User: The target is the basal-body rod modification protein FlgD from Hyphomicrobiales, possibly one domain of it: MAVDATSSVTSSTSTSSSSSAQSKATLNYDNFLQLLIAQMKNQDPTDPMDASEQVAQLATFSQVEQTIQTNTKLDTLLASSSLTQASSYVGKYMESADGTVKGVIDSVKVYSDGIIATTTDGDKILVQAGITVADEAPSSSS

The starting nanobody, numbered sequentially like the target, is: QVQLVESGGGLVQAEGSLRLSCLVSGDISIYLLMGWYRQAPGKQREFVARIFVDGSTQYADSVRGRFTISKDNSKKTLYLQMGSLQPEDTAVYYCRLEGASSYWGQGTQVTVSS

Here is the predicted structure of the unmutated complex.
């Protein structure tokens, strides 16, 4: 098979999702056509809003499916970008957003919802807006 | 639509105990960080305790050894067991959930009488 990457994609949920979205788009067109034919048989020529509403409903349904696909791809891209950012934190000094935890980062773990850094002392910090990151801990004479 | 509802607050005598609960409702299947904060009248809201998705916990120095945070993922509930309560623990206690977004509960009043 000349599709090693495709074979991997074929066995993955992502390939199924893409194929399912294409199949759903085809089914939506068929359903729209059936609705259009039914409307033409029973259409009151003095009320054209029914056809416009049907087109709007079909467009809305197709938009929702495309939005779902887009959001899935965005989640994948964000996860990859988060891993790159997370690797840059290892060895850095970090303070939590509320200032209650600080230390040098020993490791990081990327979750779908964010990044959790672990200090060399075993403390954990949620990576979020308001953290402080520096190459070294601030000097302290105390 | 995520909602946090605290319960279990009330009036208790010094050296007493209370257990606070925080029920999470909505479309969240994983919680990276859940915690409790408190705000006494005229003071800034302060950290009390937090629990991470892996079960790791952190406590403010003022409550370490007296309070215990825990969670039950099947019930989507966060708990704070408060022991050896003192009048300075009097505050409104807030549940917080953090991850991709941050959410706060409405708060529950805890009053410790001497």
């Amino acid at each position: 098979m000349a599709v090693d990457a495709t074979s991997s994609v074929t066995s993955s949920t992502s390939t199924s999702s893409s194929s399912s979205a294409q199949s759903k788009a085809t089914l939506n067109y068929d359903n729209f056509l059936q609705l259009l034919i039914a409307q033409m048989k029973n259409q009151d020529p003095t009320d054209p809003m029914d056809a416009s509403e049907q087109v709007a409903q079909l467009a809305t349904f197709s938009q929702v499916e495309q939005t779902i696909q887009t959001n899935t791809k965005l989640d994948t891209l964000l996860a990859s970008s988060s891993l790159t950012q997370a690797s840059s934190y290892v060895g850095k000094y970090m303070e939590s957003a509320d200032g209650t935890v600080k230390g040098v980062i020993d490791s990081v773990k990327v979750y779908s919802d964010g990044i959790i850094a672990t200090t060399t002392d075993g403390d954990k910090i949620l990576v979020q807006a308001g953290i402080t990151v520096a190459d070294e801990a601030p000097s302290s004479s105390s | 639509q995520v909602q946090l509802v605290e319960s279990g607050g009330g009036l208790v005598q010094a050296e007493g105990s209370l257990r606070l609960s925080c029920l999470v409702s909505g479309d969240i299947s994983i919680y990276l960080l859940m915690g409790w904060y408190r705000q006494a009248p005229g003071k800034q809201r302060e950290f009390v305790a937090r629990i991470f998705v892996d079960g790791s916990t952190q406590y403010a120095d003022s409550v370490r050894g007296r309070f215990t945070i825990s969670k039950d993922n099947s019930k989507k509930t966060l708990y704070l067991q408060m022991g050896s309560l003192q009048p300075e623990d009097t505050a409104v206690y807030y549940c917080r959930l953090e991850g991709a977004s941050s959410y706060w509960g409405q708060g529950t009043q805890v009053t410790v009488s001497s």

Model: All structures and effects on binding here are model predictions, not measurements.

User: What happens with L to T at position 32 and E to T at position 98?

Model: Predicted affinity decreases sharply. The binder's L32, in CDR1, lies against target Y111, D113, G114, I116 and L126, while its E98, in CDR3, contacts L126 and hydrogen-bonds to Q128. The mutant has no reliable pose. Threonine may be too short for either role, but the two effects cannot be separated.

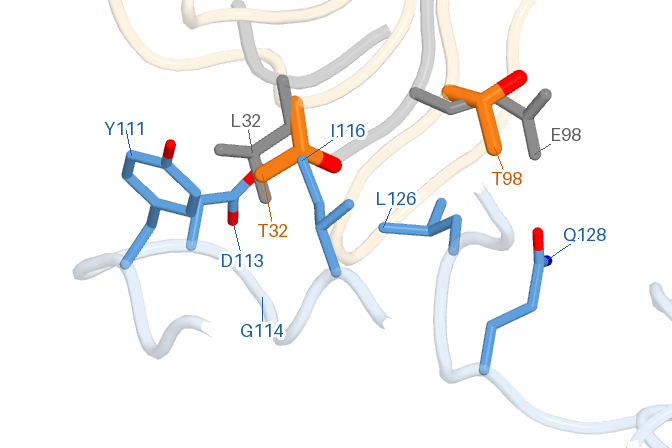
L to T at position 32 and E to T at position 98 near target Y111, L126 and Q128, with old side chains gray, new ones orange and target residues blue. These views use one predicted model apiece and draw its polar contacts as dashes; a bond that most other predictions lack is treated as absent in the text.

User: And Q to E at position 58 with E to Q at position 98?

Model: The calculation strongly disfavors the pair, and finds no dependable binding mode. Binder Q58, in CDR2, hydrogen-bonds to the backbone of target K124, and glutamate could not donate such a bond. Removing the charge at 98 may also matter.

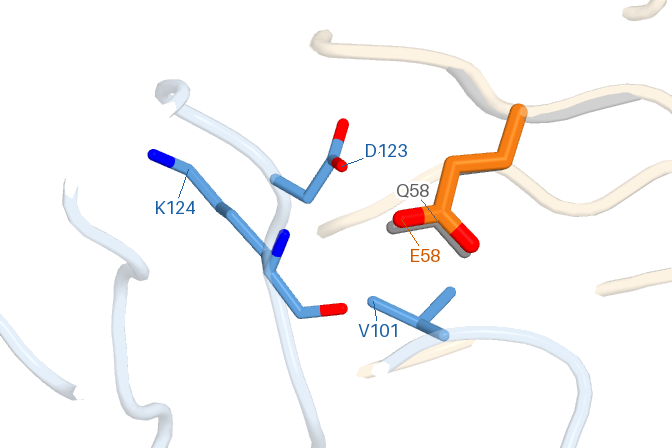
Q to E at position 58, overlaid on the earlier pose, with target V101, D123 and K124.

User: What about E to D at position 98 alone?

Model: It ranks higher and becomes the best design so far. The shorter acid only grazes target L126 and Q128, while the binder's framework Y37 gains a hydrogen bond to the target's own D98. Binder L32, D54 and A100 each lose a contact, so the contacts do not readily explain the gain.

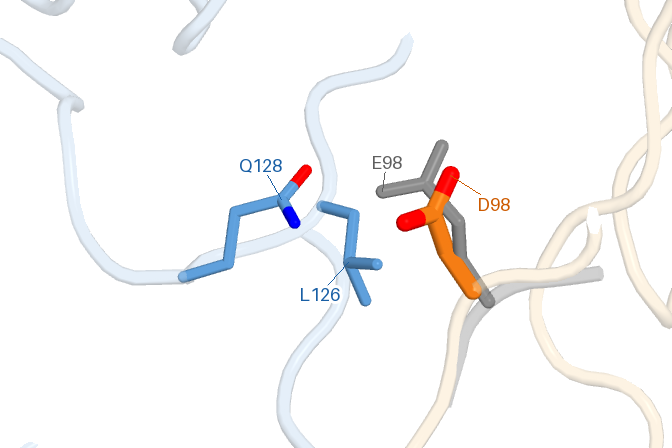
E to D at position 98, with target L126 and Q128.

User: On that design, what do D to K at position 54 and G to P at position 99 do?

Model: They are predicted to diminish binding greatly, leaving the pose uncertain. Binder D54, in CDR2, forms a salt bridge with target K124, which lysine would probably repel. G99 just brushes target D113, but proline could also strain CDR3.

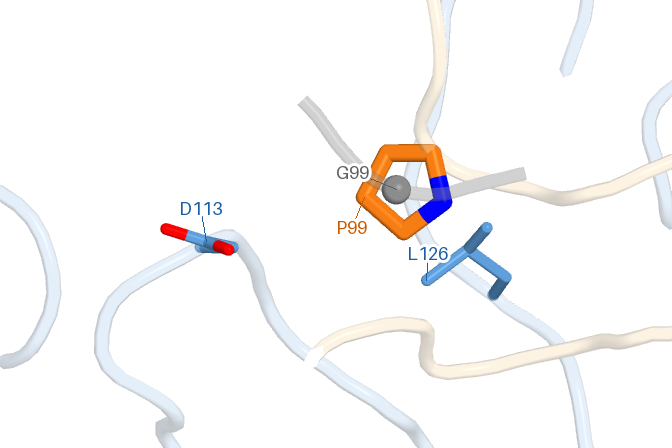
G to P at position 99, overlaid on the earlier pose, with target D113 and L126.

User: How does L to I at position 33 fare?

Model: It ranks far lower, with no trustworthy placement. Binder L33, in CDR1, rests on target L126. Isoleucine is similarly hydrophobic but branches closer to the backbone, which suggests that shape matters here.

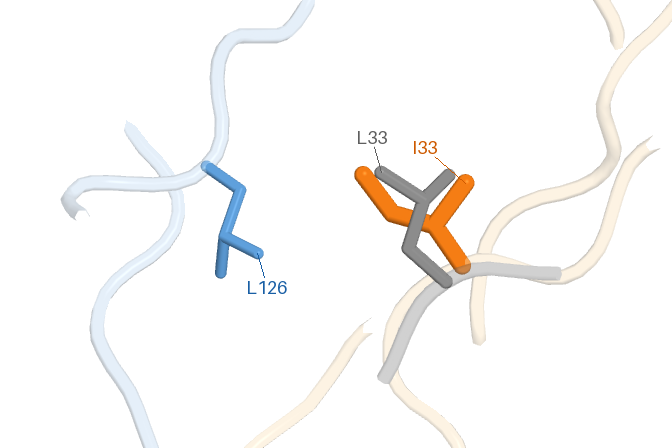
L to I at position 33, with target L126.

User: And D to S at position 54?

Model: Predicted affinity decreases steeply, and the model cannot settle on a pose. Serine is polar but uncharged, so it cannot keep the salt bridge to target K124. As a lone edit, it points to a need for the acid.

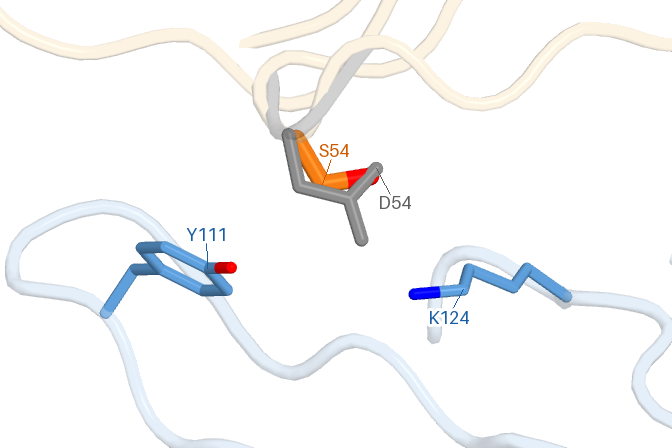
D to S at position 54, overlaid on the earlier pose, with target Y111 and K124.

User: What does L to M at position 32 do?

Model: It is predicted to boost binding, and the best design so far now carries it alongside D98. Methionine keeps leucine's contacts with target Y111, D113, G114 and L126, and restores the one with I116 that vanished with the edit at 98. Its longer, flexible chain probably fits this largely hydrophobic patch better.

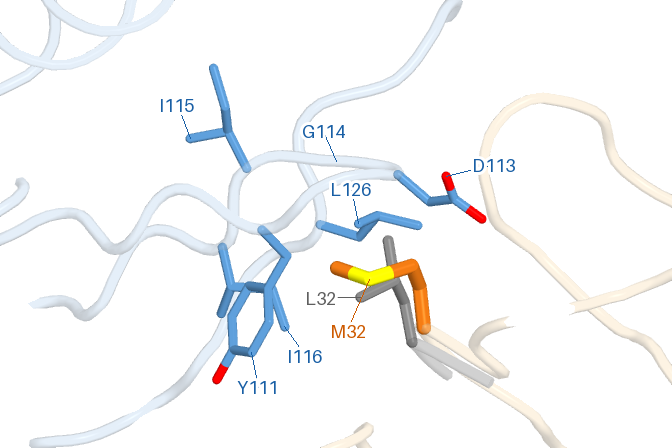
L to M at position 32, with target Y111, D113, G114, I116 and L126.

User: What about S to A at position 29?

Model: Predicted affinity is essentially unchanged, so serine stays. Either side chain at this CDR1 position only skims target D113, so the hydroxyl seems to add little in this design.

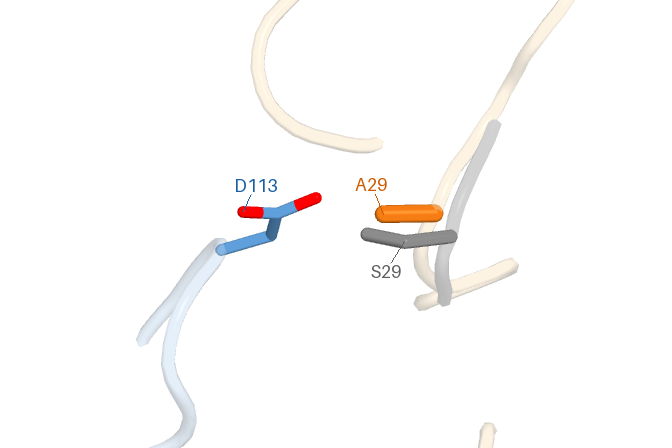
S to A at position 29, with target D113.

User: And D to Y at position 54 with D to N at position 98?

Model: This mutant is heavily disfavored by the calculation and has no reliable pose. Tyrosine removes the salt bridge to target K124, and asparagine neutralizes binder D98, which in the best design so far contacts and hydrogen-bonds to target Q128. The serine result suggests that losing D54 could suffice, so asparagine's effect is unknown.

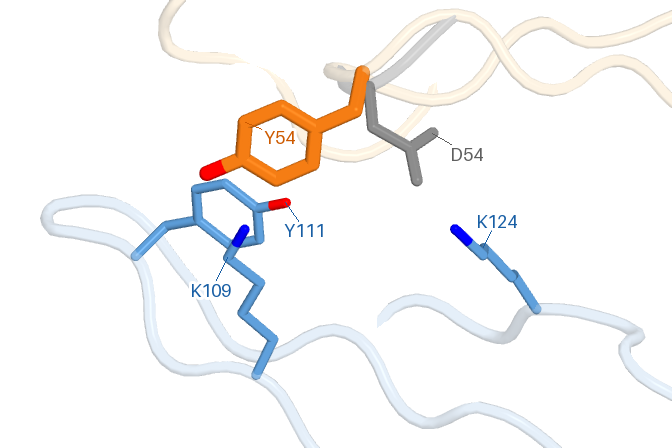
D to Y at position 54, overlaid on the earlier pose, with target K109, Y111 and K124.

User: How about V to P at position 53?

Model: It ranks lower. Proline sits against target Y111 as valine does, but nearby binder S56 stops packing against target K124. The rigid ring may shift CDR2 away from its preferred shape.

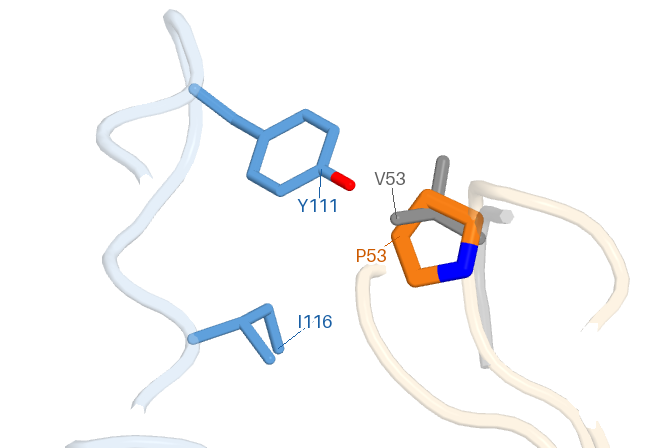
V to P at position 53, with target Y111 and I116.

User: What happens with G to T at position 99?

Model: Predicted affinity decreases. Glycine lightly touches target D113 and L126, and threonine keeps only the D113 contact. Such faint contacts explain little, though a branched side chain may suit this part of CDR3 poorly.

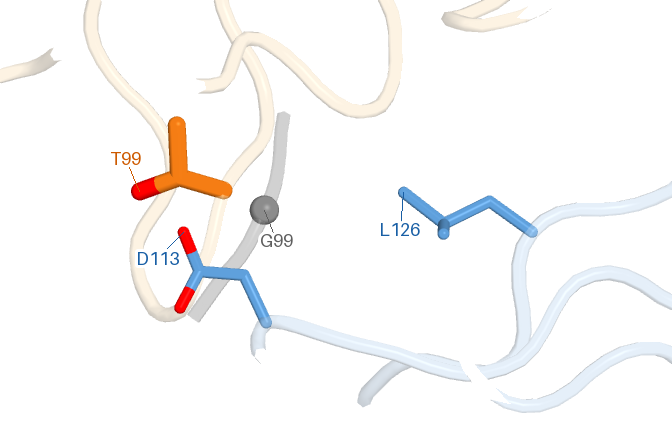
G to T at position 99, with target D113 and L126.

User: And D to T at position 54?

Model: The mutant ranks far lower and cannot be placed with confidence. Like serine, threonine offers target K124 a hydroxyl instead of a negative charge, again implicating the salt bridge.

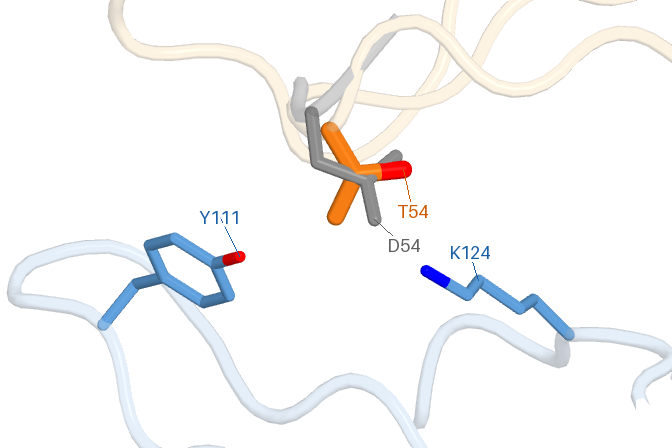
D to T at position 54, overlaid on the earlier pose, with target Y111 and K124.

User: What about S to Y at position 56 with G to S at position 99?

Model: The calculation favors them, and both join the best design so far. Binder S56, in CDR2, contacts and hydrogen-bonds to target K124. Tyrosine packs against both K124 and D123 and hydrogen-bonds to D123 instead, as binder Q58 now also does. S99 merely grazes target D113. The ring's wider reach is a plausible cause, but neither edit is tested alone.

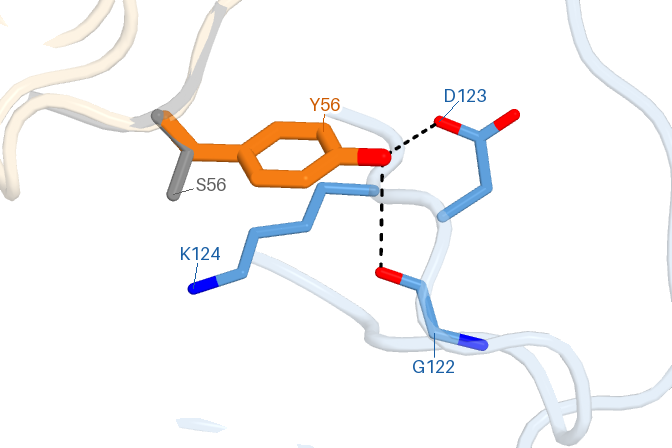
S to Y at position 56, with target G122, D123 and K124.

User: How does R to S at position 50 do?

Model: It is predicted to diminish binding severely. Binder R50, in CDR2, forms a salt bridge with target D98 and a hydrogen bond with T100, whereas serine makes no lasting contact. Hydrogen bonds from binder S29 to target D113 and from Q58 to D123 also disappear, suggesting that the long, positive side chain steadies the wider interface.

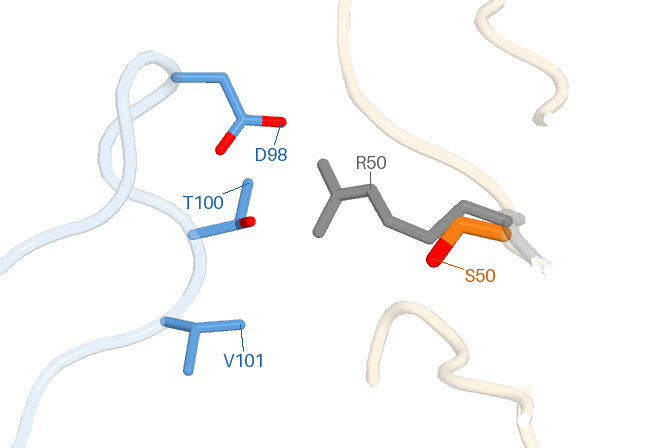
R to S at position 50, with target D98, T100 and V101.

User: And Y to G at position 56 with S to D at position 99?

Model: Predicted affinity decreases greatly. Glycine gives up tyrosine's hold on target D123 and scarcely reaches K124. Aspartate loses serine's light contact with target D113, perhaps through charge repulsion. Binder F52, Q58 and D98 also lose contacts with target I125, D123 and L126, respectively. Either edit could be responsible.

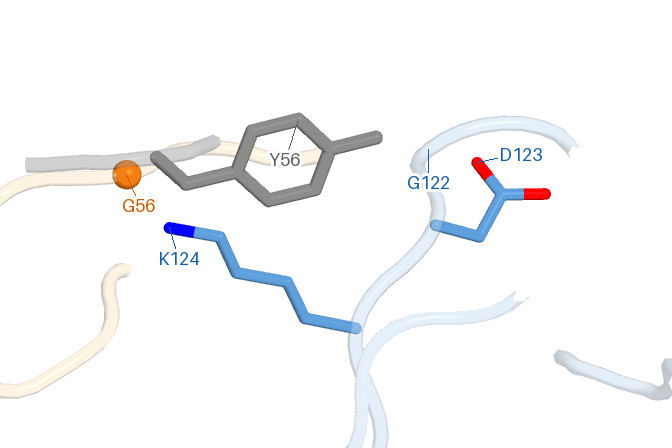
Y to G at position 56, with target G122, D123 and K124.

User: Which design is best overall?

Model: The one with L to M at position 32, S to Y at position 56, E to D at position 98 and G to S at position 99. It ranks far higher than the start, with a confidently predicted interface. Its sequence is: QVQLVESGGGLVQAEGSLRLSCLVSGDISIYMLMGWYRQAPGKQREFVARIFVDGYTQYADSVRGRFTISKDNSKKTLYLQMGSLQPEDTAVYYCRLDSASSYWGQGTQVTVSS

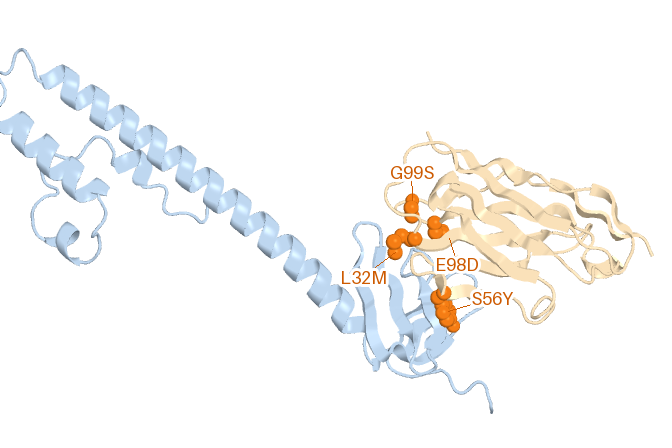
The whole final complex, with the target pale blue, the binder pale orange and side chains that differ from the start as orange spheres.

User: What does this target want from a binder?

Model: The predictions favor hydrophobic cover for the strands bearing target Y111, I116 and L126: flexible methionine at binder position 32, leucine at 33 and valine at 53, supported by the untested F52. They also favor two salt bridges, from binder R50 to target D98 and from binder D54 to target K124.

Around this core, the favored design has Y56 and Q58 engaging target D123 and K124, a short acid at 98 beside target L126 and Q128, and a small, neutral residue at 99. Position 29 tolerates alanine where tested.

The calculation disfavors removing either salt bridge, isoleucine at 33, proline at 53 and threonine at 99. Shortening 32, stripping the ring from 56, acid at 58 or 99, proline at 99 and neutralizing 98 also look risky, but that evidence comes only from paired edits.